Scientist: A phenylalanine flanked by methionines sits on a helix of our target, a bacterial ester cyclase, and our binder is a nanobody that covers it.

The target sequence is MSTEENKALARRFRETMDEGHGAGMEEFVAPQVVMNFPGVPPLSRDQVKELVVAFYSAFPDLRQIFNDQIAEGEKVVSRVSFCGTHKGDFQGVPPTGKKVEFEAVLIDRFEDGKIVEHWSSLDMFGLMQQLGAIPAAE

The starting nanobody is QVQLQESGGGLVQPGGSLRLSCAASGSISIIFSMGWYRQAPGKQREPVAISLPGGNLMYAEPVKGRFTISRDNAQNKVYLQMNSLKPEDTAVYYCWLILSDDPDASWGQGTQVTVSS

Modelled complex:
């Protein structure tokens, strides 16, 4: 698949997650995918789907806005902003009703039109500051 | 009003350990969240370790695997165990908390940690 085709797949995957709140992940993500997140052991596709569903449960209007995409070889790097409203429990924080915007960098490696490896880094401290769960820096 | 007092700071060699304590006193309702920030010379105050509602913990990337936050509810104390200390951990460490009925954080006065060979 070309780098442009992989960039389009990465975008369609994120849009599909926003529309279906995690439904349809299997169309884009291989069953043997390795999902990497800072500070935890790699997760399976099913484990990540549970986390994605929980995110949309907490932020039902969550949308991913693409700020930048770069592709080389089998990999696509996307810099996105997540925008939403905190309407459900999130990481033990009860709904605050606050509007949030936080950035992430996402890396997807494709084989045969499916994601087989993923890395991401999300600004979780920034999110928790916006929810009032940690103090802002002075 | 809640008053916070840190202790346990000091001078330590690289690779060493320190345990910071934070004692909370005053009118303590339900603690929503609590944690530690630090401020290195010439830098802004930054988060280090956080205890969220429901028991979830967050750590800044530079301290993951080396620092552990814990709490003694019976004594209204919060701890930061700091292992494998590095010179870049040199900072004033501040404890803080947020009560469920007050959106404003309460802060301690800070305790100096210096890691130097």
């Amino acid at each position: 698949m070309s780098t442009e085709e992989n960039k389009a797949l990465a975008r369609r995957f994120r849009e599909t997650m926003d529309e279906g709140h995690g439904a349809g992940m299997e169309e884009f993500v291989a069953p043997q995918v390795v999902m990497n997140f800072p500070g935890v052991p790699p997760l399976s596709r099913d484990q990540v789907k549970e986390l994605v569903v929980a995110f949309y449960s907490a932020f039902p209007d969550l949308r991913q806005i693409f700020n930048d995409q770069i592709a080389e070889g089998e990999k696509v790097v996307s810099r996105v902003s997540f925008c939403g409203t905190h309407k459900g429990d999130f990481q033990g924080v009860p709904p605050t009703g606050k509007k949030v915007e936080f950035e992430a960098v996402l890396i997807d490696r494709f084989e045969d039109g499916k994601i087989v490896e993923h890395w991401s880094s999300l600004d979780m401290f920034g999110l928790m500051q916006q929810l009032g769960a940690i103090p802002a820096a002075e | 009003q809640v008053q916070l007092q840190e202790s346990g700071g000091g001078l330590v060699q690289p690779g060493g350990s320190l345990r910071l304590s934070c004692a909370a006193s005053g009118s303590i309702s339900i603690i929503f969240s609590m944690g530690w920030y630090r401020q290195a010379p010439g830098k802004q105050r930054e988060p280090v370790a956080i205890s969220l509602p429901g028991g979830n913990l967050m750590y800044a990337e530079p301290v993951k695997g080396r620092f552990t936050i814990s709490r003694d509810n019976a004594q209204n104390k919060v701890y930061l165990q700091m292992n494998s200390l590095k010179p870049e951990d040199t900072a004033v460490y501040y404890c803080w908390l947020i009560l469920s009925d007050d959106p404003d954080a309460s802060w301690g006065q800070g305790t100096q940690v210096t890691v130097s060979s």

Numbering runs sequentially along each chain, with no antibody scheme. What does the site look like?

Colleague: That phenylalanine is target F125, between M124 and M128. Nearby are two target loop segments, Q91 to P94 and G132 to A136. Every structure here is computed, and each binding effect is a judgment drawn from a predicted interface, not a measurement.

Scientist: Take I50K+P53I, in the binder's CDR2. I50 rests on target F125 and I134, while P53 grazes target Q91, G92 and V93. Does the pair weaken binding?

Colleague: Yes, it is predicted to, severely. No reliable pose emerges. A lysine charge against hydrophobic residues could be responsible, but so could losing the proline.

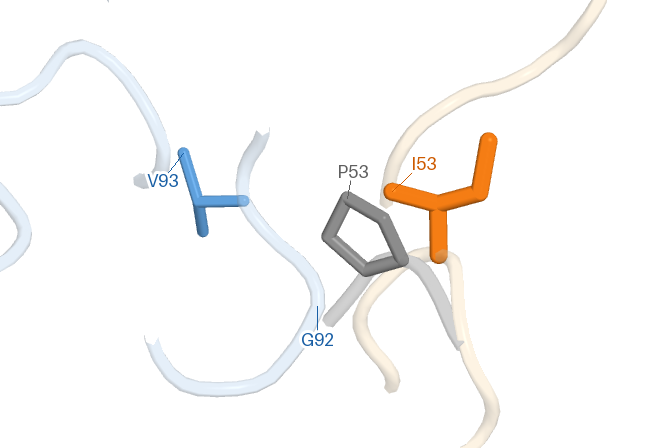
P53I near target G92 and V93, overlaid on the earlier pose, with the old side chain gray, the new one orange and target residues blue. The close-ups each come from a single predicted structure, whose polar contacts are dashed; the discussion ignores those that don't recur across predictions.

Scientist: Binder L52, also in CDR2, leans on target M128. Describe the predicted consequence of L52W.

Colleague: Decline, and a steep one. The model cannot place this design with confidence, perhaps because tryptophan is too bulky here.

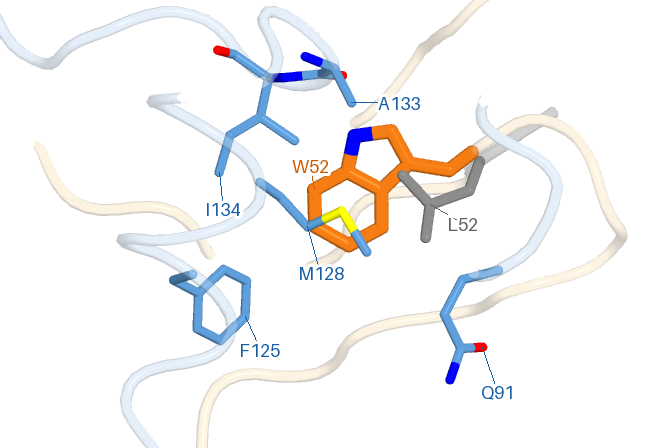
L52W overlaid on the earlier pose, among target Q91, F125, M128, A133 and I134.

Scientist: I50V+A105F changes that isoleucine on target F125 and I134, plus a CDR3 alanine on target P135. Harmful or helpful?

Colleague: Helpful, the prediction says, so this becomes the running best. Both positions keep their partners. Valine stays hydrophobic, and an aromatic ring may cover the proline better, but neither mutation can be credited alone.

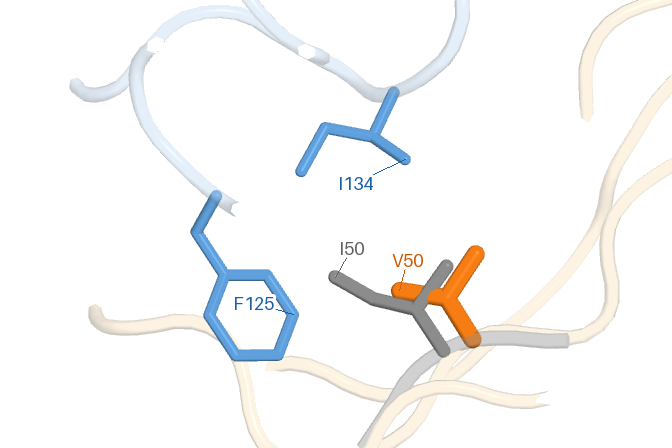
I50V beside target F125 and I134.

Scientist: In Y59F+W96K, the CDR2 tyrosine brushes target F125, and the CDR3 tryptophan lies against target I134 and P135. Does this design retain less affinity than the running best?

Colleague: Yes, it is expected to retain less. The pose changes, and neither new residue holds a steady contact. Replacing a broad ring with a charge is a plausible cause, though Y59F may contribute.

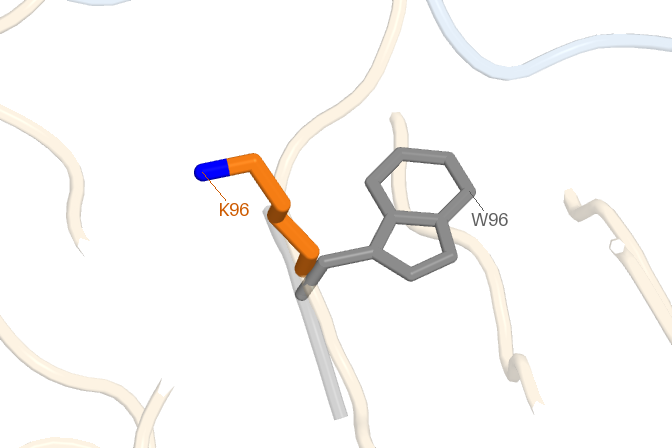
W96K with the old binder overlaid on the new pose, and no target residue near enough to draw.

Scientist: Binder M58, in CDR2, spans target M124, F125 and M128. True or false: M58I would outperform the running best.

Colleague: False, it is predicted to underperform. Isoleucine touches the same three residues, while target I134 trades binder I98 for F105. The contacts don't explain the loss, though a flexible methionine may fit the helix better than a branched side chain.

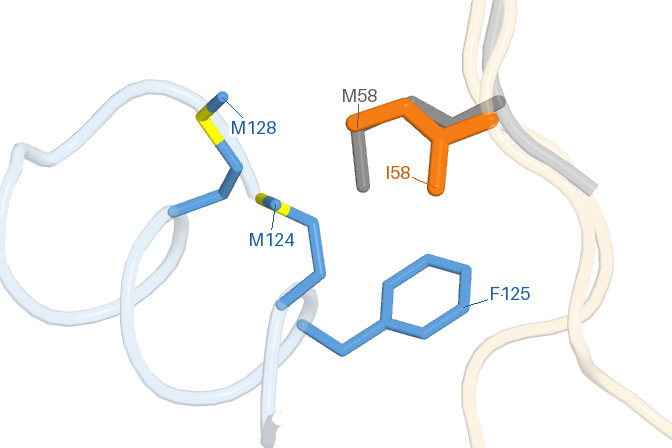
M58I against target M124, F125 and M128.

Scientist: L52H+P53Q replaces the leucine on target M128 and the proline grazing target Q91 and G92. Positive, negative or null for affinity?

Colleague: Strongly negative, by the prediction. H52 touches target M128 and A133, and Q53 only skims target G92. Added polarity or a looser CDR2 might be the cost, but this design cannot separate them.

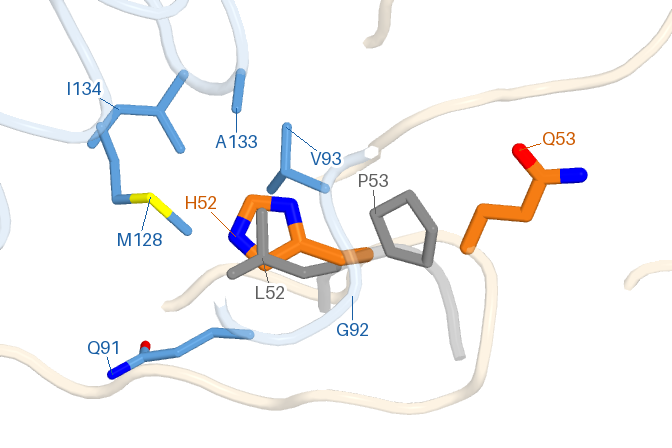
L52H+P53Q near target Q91, G92, V93, M128, A133 and I134.

Scientist: Does Y59V, at the tyrosine that brushes target F125, weaken binding?

Colleague: No, predicted binding looks about the same, and the running best stands. Valine brushes F125 too, so the ring seems dispensable. Target I134 again trades binder I98 for F105, which suggests that shift alone matters little.

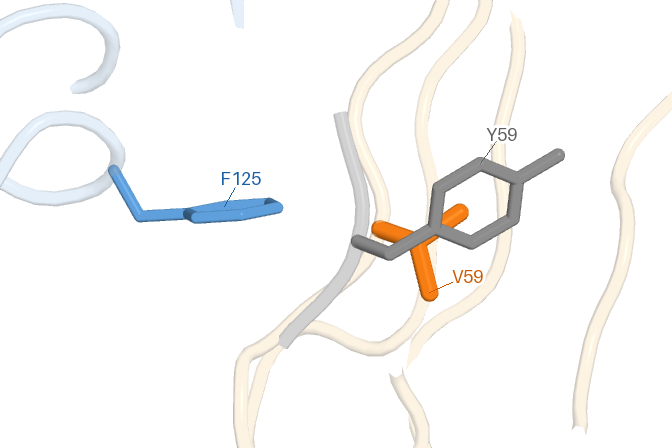
Y59V beside target F125.

Scientist: Binder G54, in CDR2, has no steady target contact. A verdict on G54S?

Colleague: Improvement, as modelled, and it joins I50V+A105F in the running best. S54 nestles against target Q91 and hydrogen-bonds to it, including backbone to backbone. Binder N56 also gains a hydrogen bond to Q91. A small polar residue seems well suited to pairing with this glutamine.

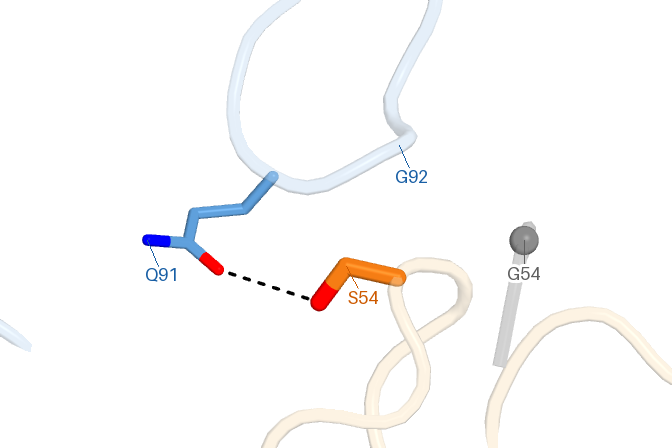
G54S beside target Q91 and G92.

Scientist: Binder P53 now sits on target G92, and F105 on target A133, I134 and P135. Is P53D+F105Y harmful or helpful?

Colleague: Harmful, according to the prediction. D53 has no steady partner, Y105 keeps only P135, and S54 loses its backbone bond to target Q91. Both mutations add polarity where nonpolar groups were packed, and either could be responsible.

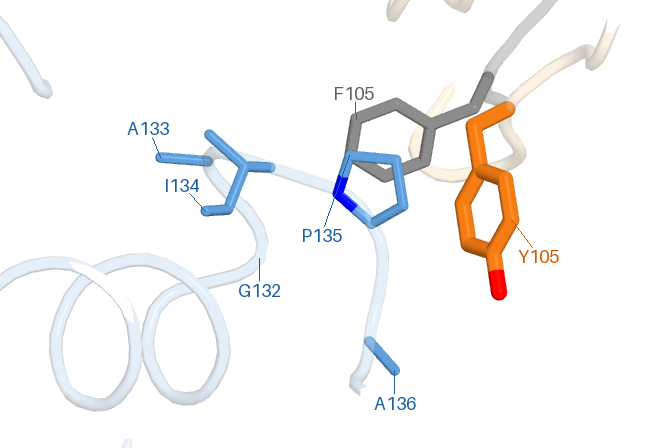
F105Y near target G132, A133, I134, P135 and A136.

Scientist: What about P53Q alone, replacing that proline on target G92? Is less affinity retained?

Colleague: Yes, far less is predicted. Q53 makes no lasting contact, and neighboring S54 loses its hydrogen bonds to target Q91. Proline restricts the backbone, so it probably holds CDR2 in shape, which fits every design that replaces it.

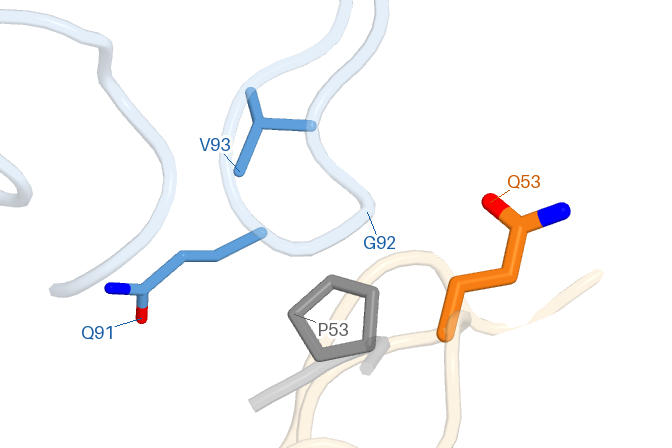
P53Q near target Q91, G92 and V93.

Scientist: Y59K alters the tyrosine at the edge of target F125. True or false: it would beat the running best.

Colleague: False, it is expected to fall far short. Lysine still brushes F125, but binder F32, in CDR1, slides from target P94 to G92, which P53 stops touching. Framework Y37 also loses target I134. Since valine is tolerated, the charge is a likelier problem than the missing ring.

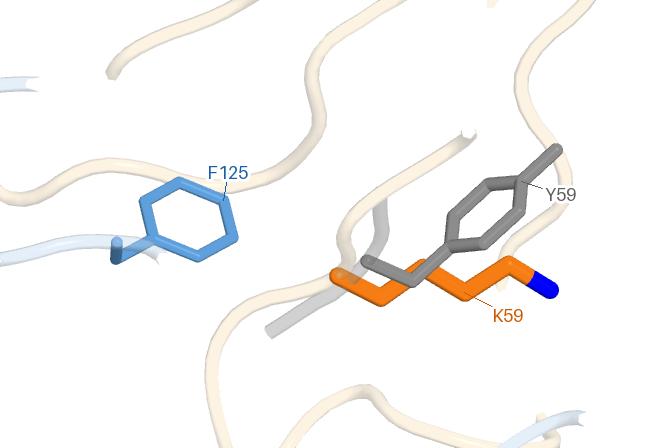
Y59K beside target F125.

Scientist: Binder M58 now reaches target I134 as well as M124, F125 and M128. How would you rate M58S?

Colleague: Negative for predicted affinity, by a wide margin. Serine keeps only F125 and is probably too short and polar to cover the patch. With M58I, that suggests both reach and shape count here.

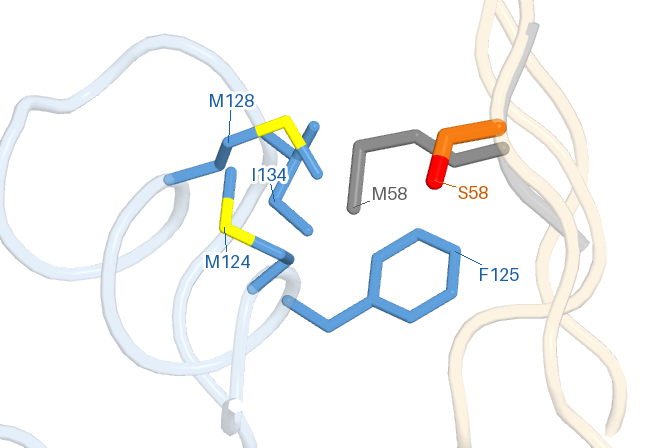
M58S facing target M124, F125, M128 and I134.

Scientist: Binder S54 hydrogen-bonds to target Q91. Does S54Y weaken binding?

Colleague: Yes, in the prediction it does. Tyrosine rests on target G92 instead, the bonds from binder positions 54 and 56 to Q91 disappear, and L52 leaves target M128. The ring is probably too large for the close approach serine allows.

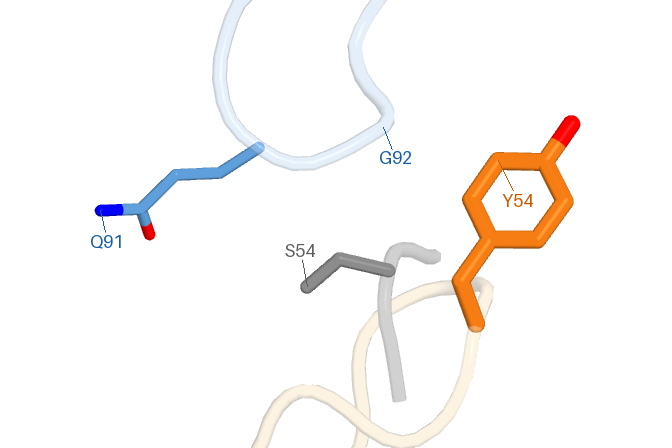
S54Y near target Q91 and G92.

Scientist: Binder I98, in CDR3, only skims target G132 at this point. Sum up I98R.

Colleague: Improvement, as computed, so it enters the running best. R98 hydrogen-bonds to the backbone of G132, plausibly because its long side chain can reach the carbonyl. Binder L52 gains target Q91 and P53 gains target V93, although binder Y37 and M58 let go of target I134.

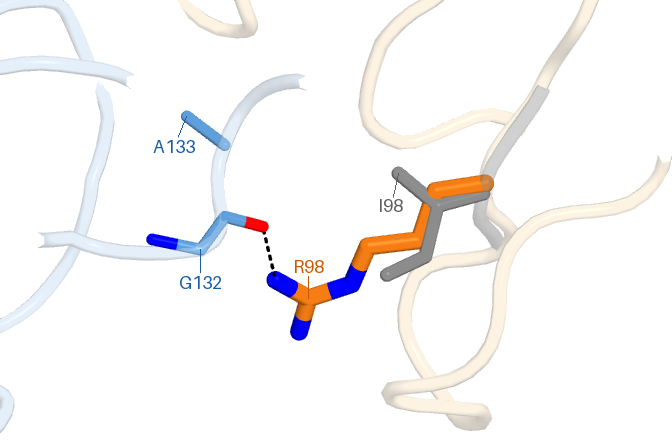
I98R beside target G132 and A133.

Scientist: Binder S33, in CDR1, hydrogen-bonds to the backbone of target A133. Is S33L harmful or helpful?

Colleague: Harmful, the model suggests. Leucine touches A133 but has no hydroxyl for that bond. Its bulk may also displace its neighbors, since binder F32 loses target A133 and L52 loses target M128.

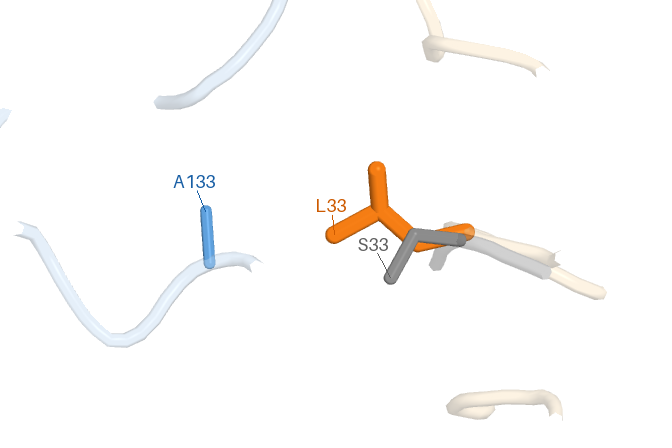
S33L against target A133.

Scientist: Binder I30, also in CDR1, has no steady target contact. Does I30S retain less affinity than the running best?

Colleague: No, it is predicted to retain about the same. Serine makes no steady contact either, so the position appears to lie outside the interface. The mutation is not carried forward.

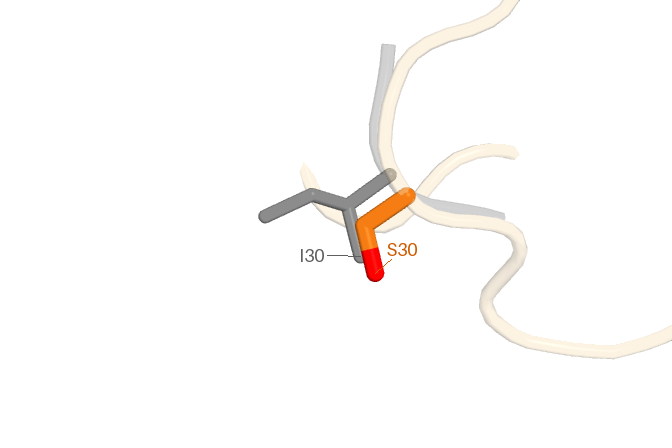
I30S, with no target residue near enough to draw.

Scientist: Which design comes out best overall?

Colleague: The one with I50V+G54S+I98R+A105F. It has a confidently modelled interface and is predicted to bind far better than the starting nanobody.

Its sequence is QVQLQESGGGLVQPGGSLRLSCAASGSISIIFSMGWYRQAPGKQREPVAVSLPSGNLMYAEPVKGRFTISRDNAQNKVYLQMNSLKPEDTAVYYCWLRLSDDPDFSWGQGTQVTVSS

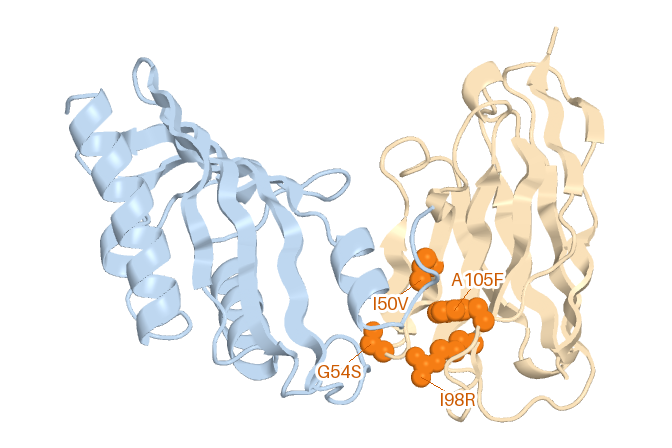
The whole final complex, with the target pale blue, the binder pale orange and the side chains that differ from the start as orange spheres.

Scientist: So what does this target want from a binder?

Colleague: The predictions favor hydrophobic cover with a few well-placed hydrogen bonds. Over the target helix bearing M124, F125 and M128, they favor a long, flexible methionine at binder position 58 and leucine at 52. Around target I134 and P135, the best design uses V50 and the rings of W96, F105 and framework W107, although V50 and F105 are only supported as a pair.

The target loops offer the polar partners. The predictions favor a small serine at binder 54 for target Q91, apparently positioned by P53, another serine at 33 for the backbone of target A133, and arginine at 98 for the backbone of target G132. They disfavor large rings at binder 52 and 54, a branched or tiny residue at 58, leucine at 33 and losing the proline at 53. Lysine fares poorly at 59 and, in paired mutations, at 50 and 96, so charge is best kept away from the hydrophobic patch.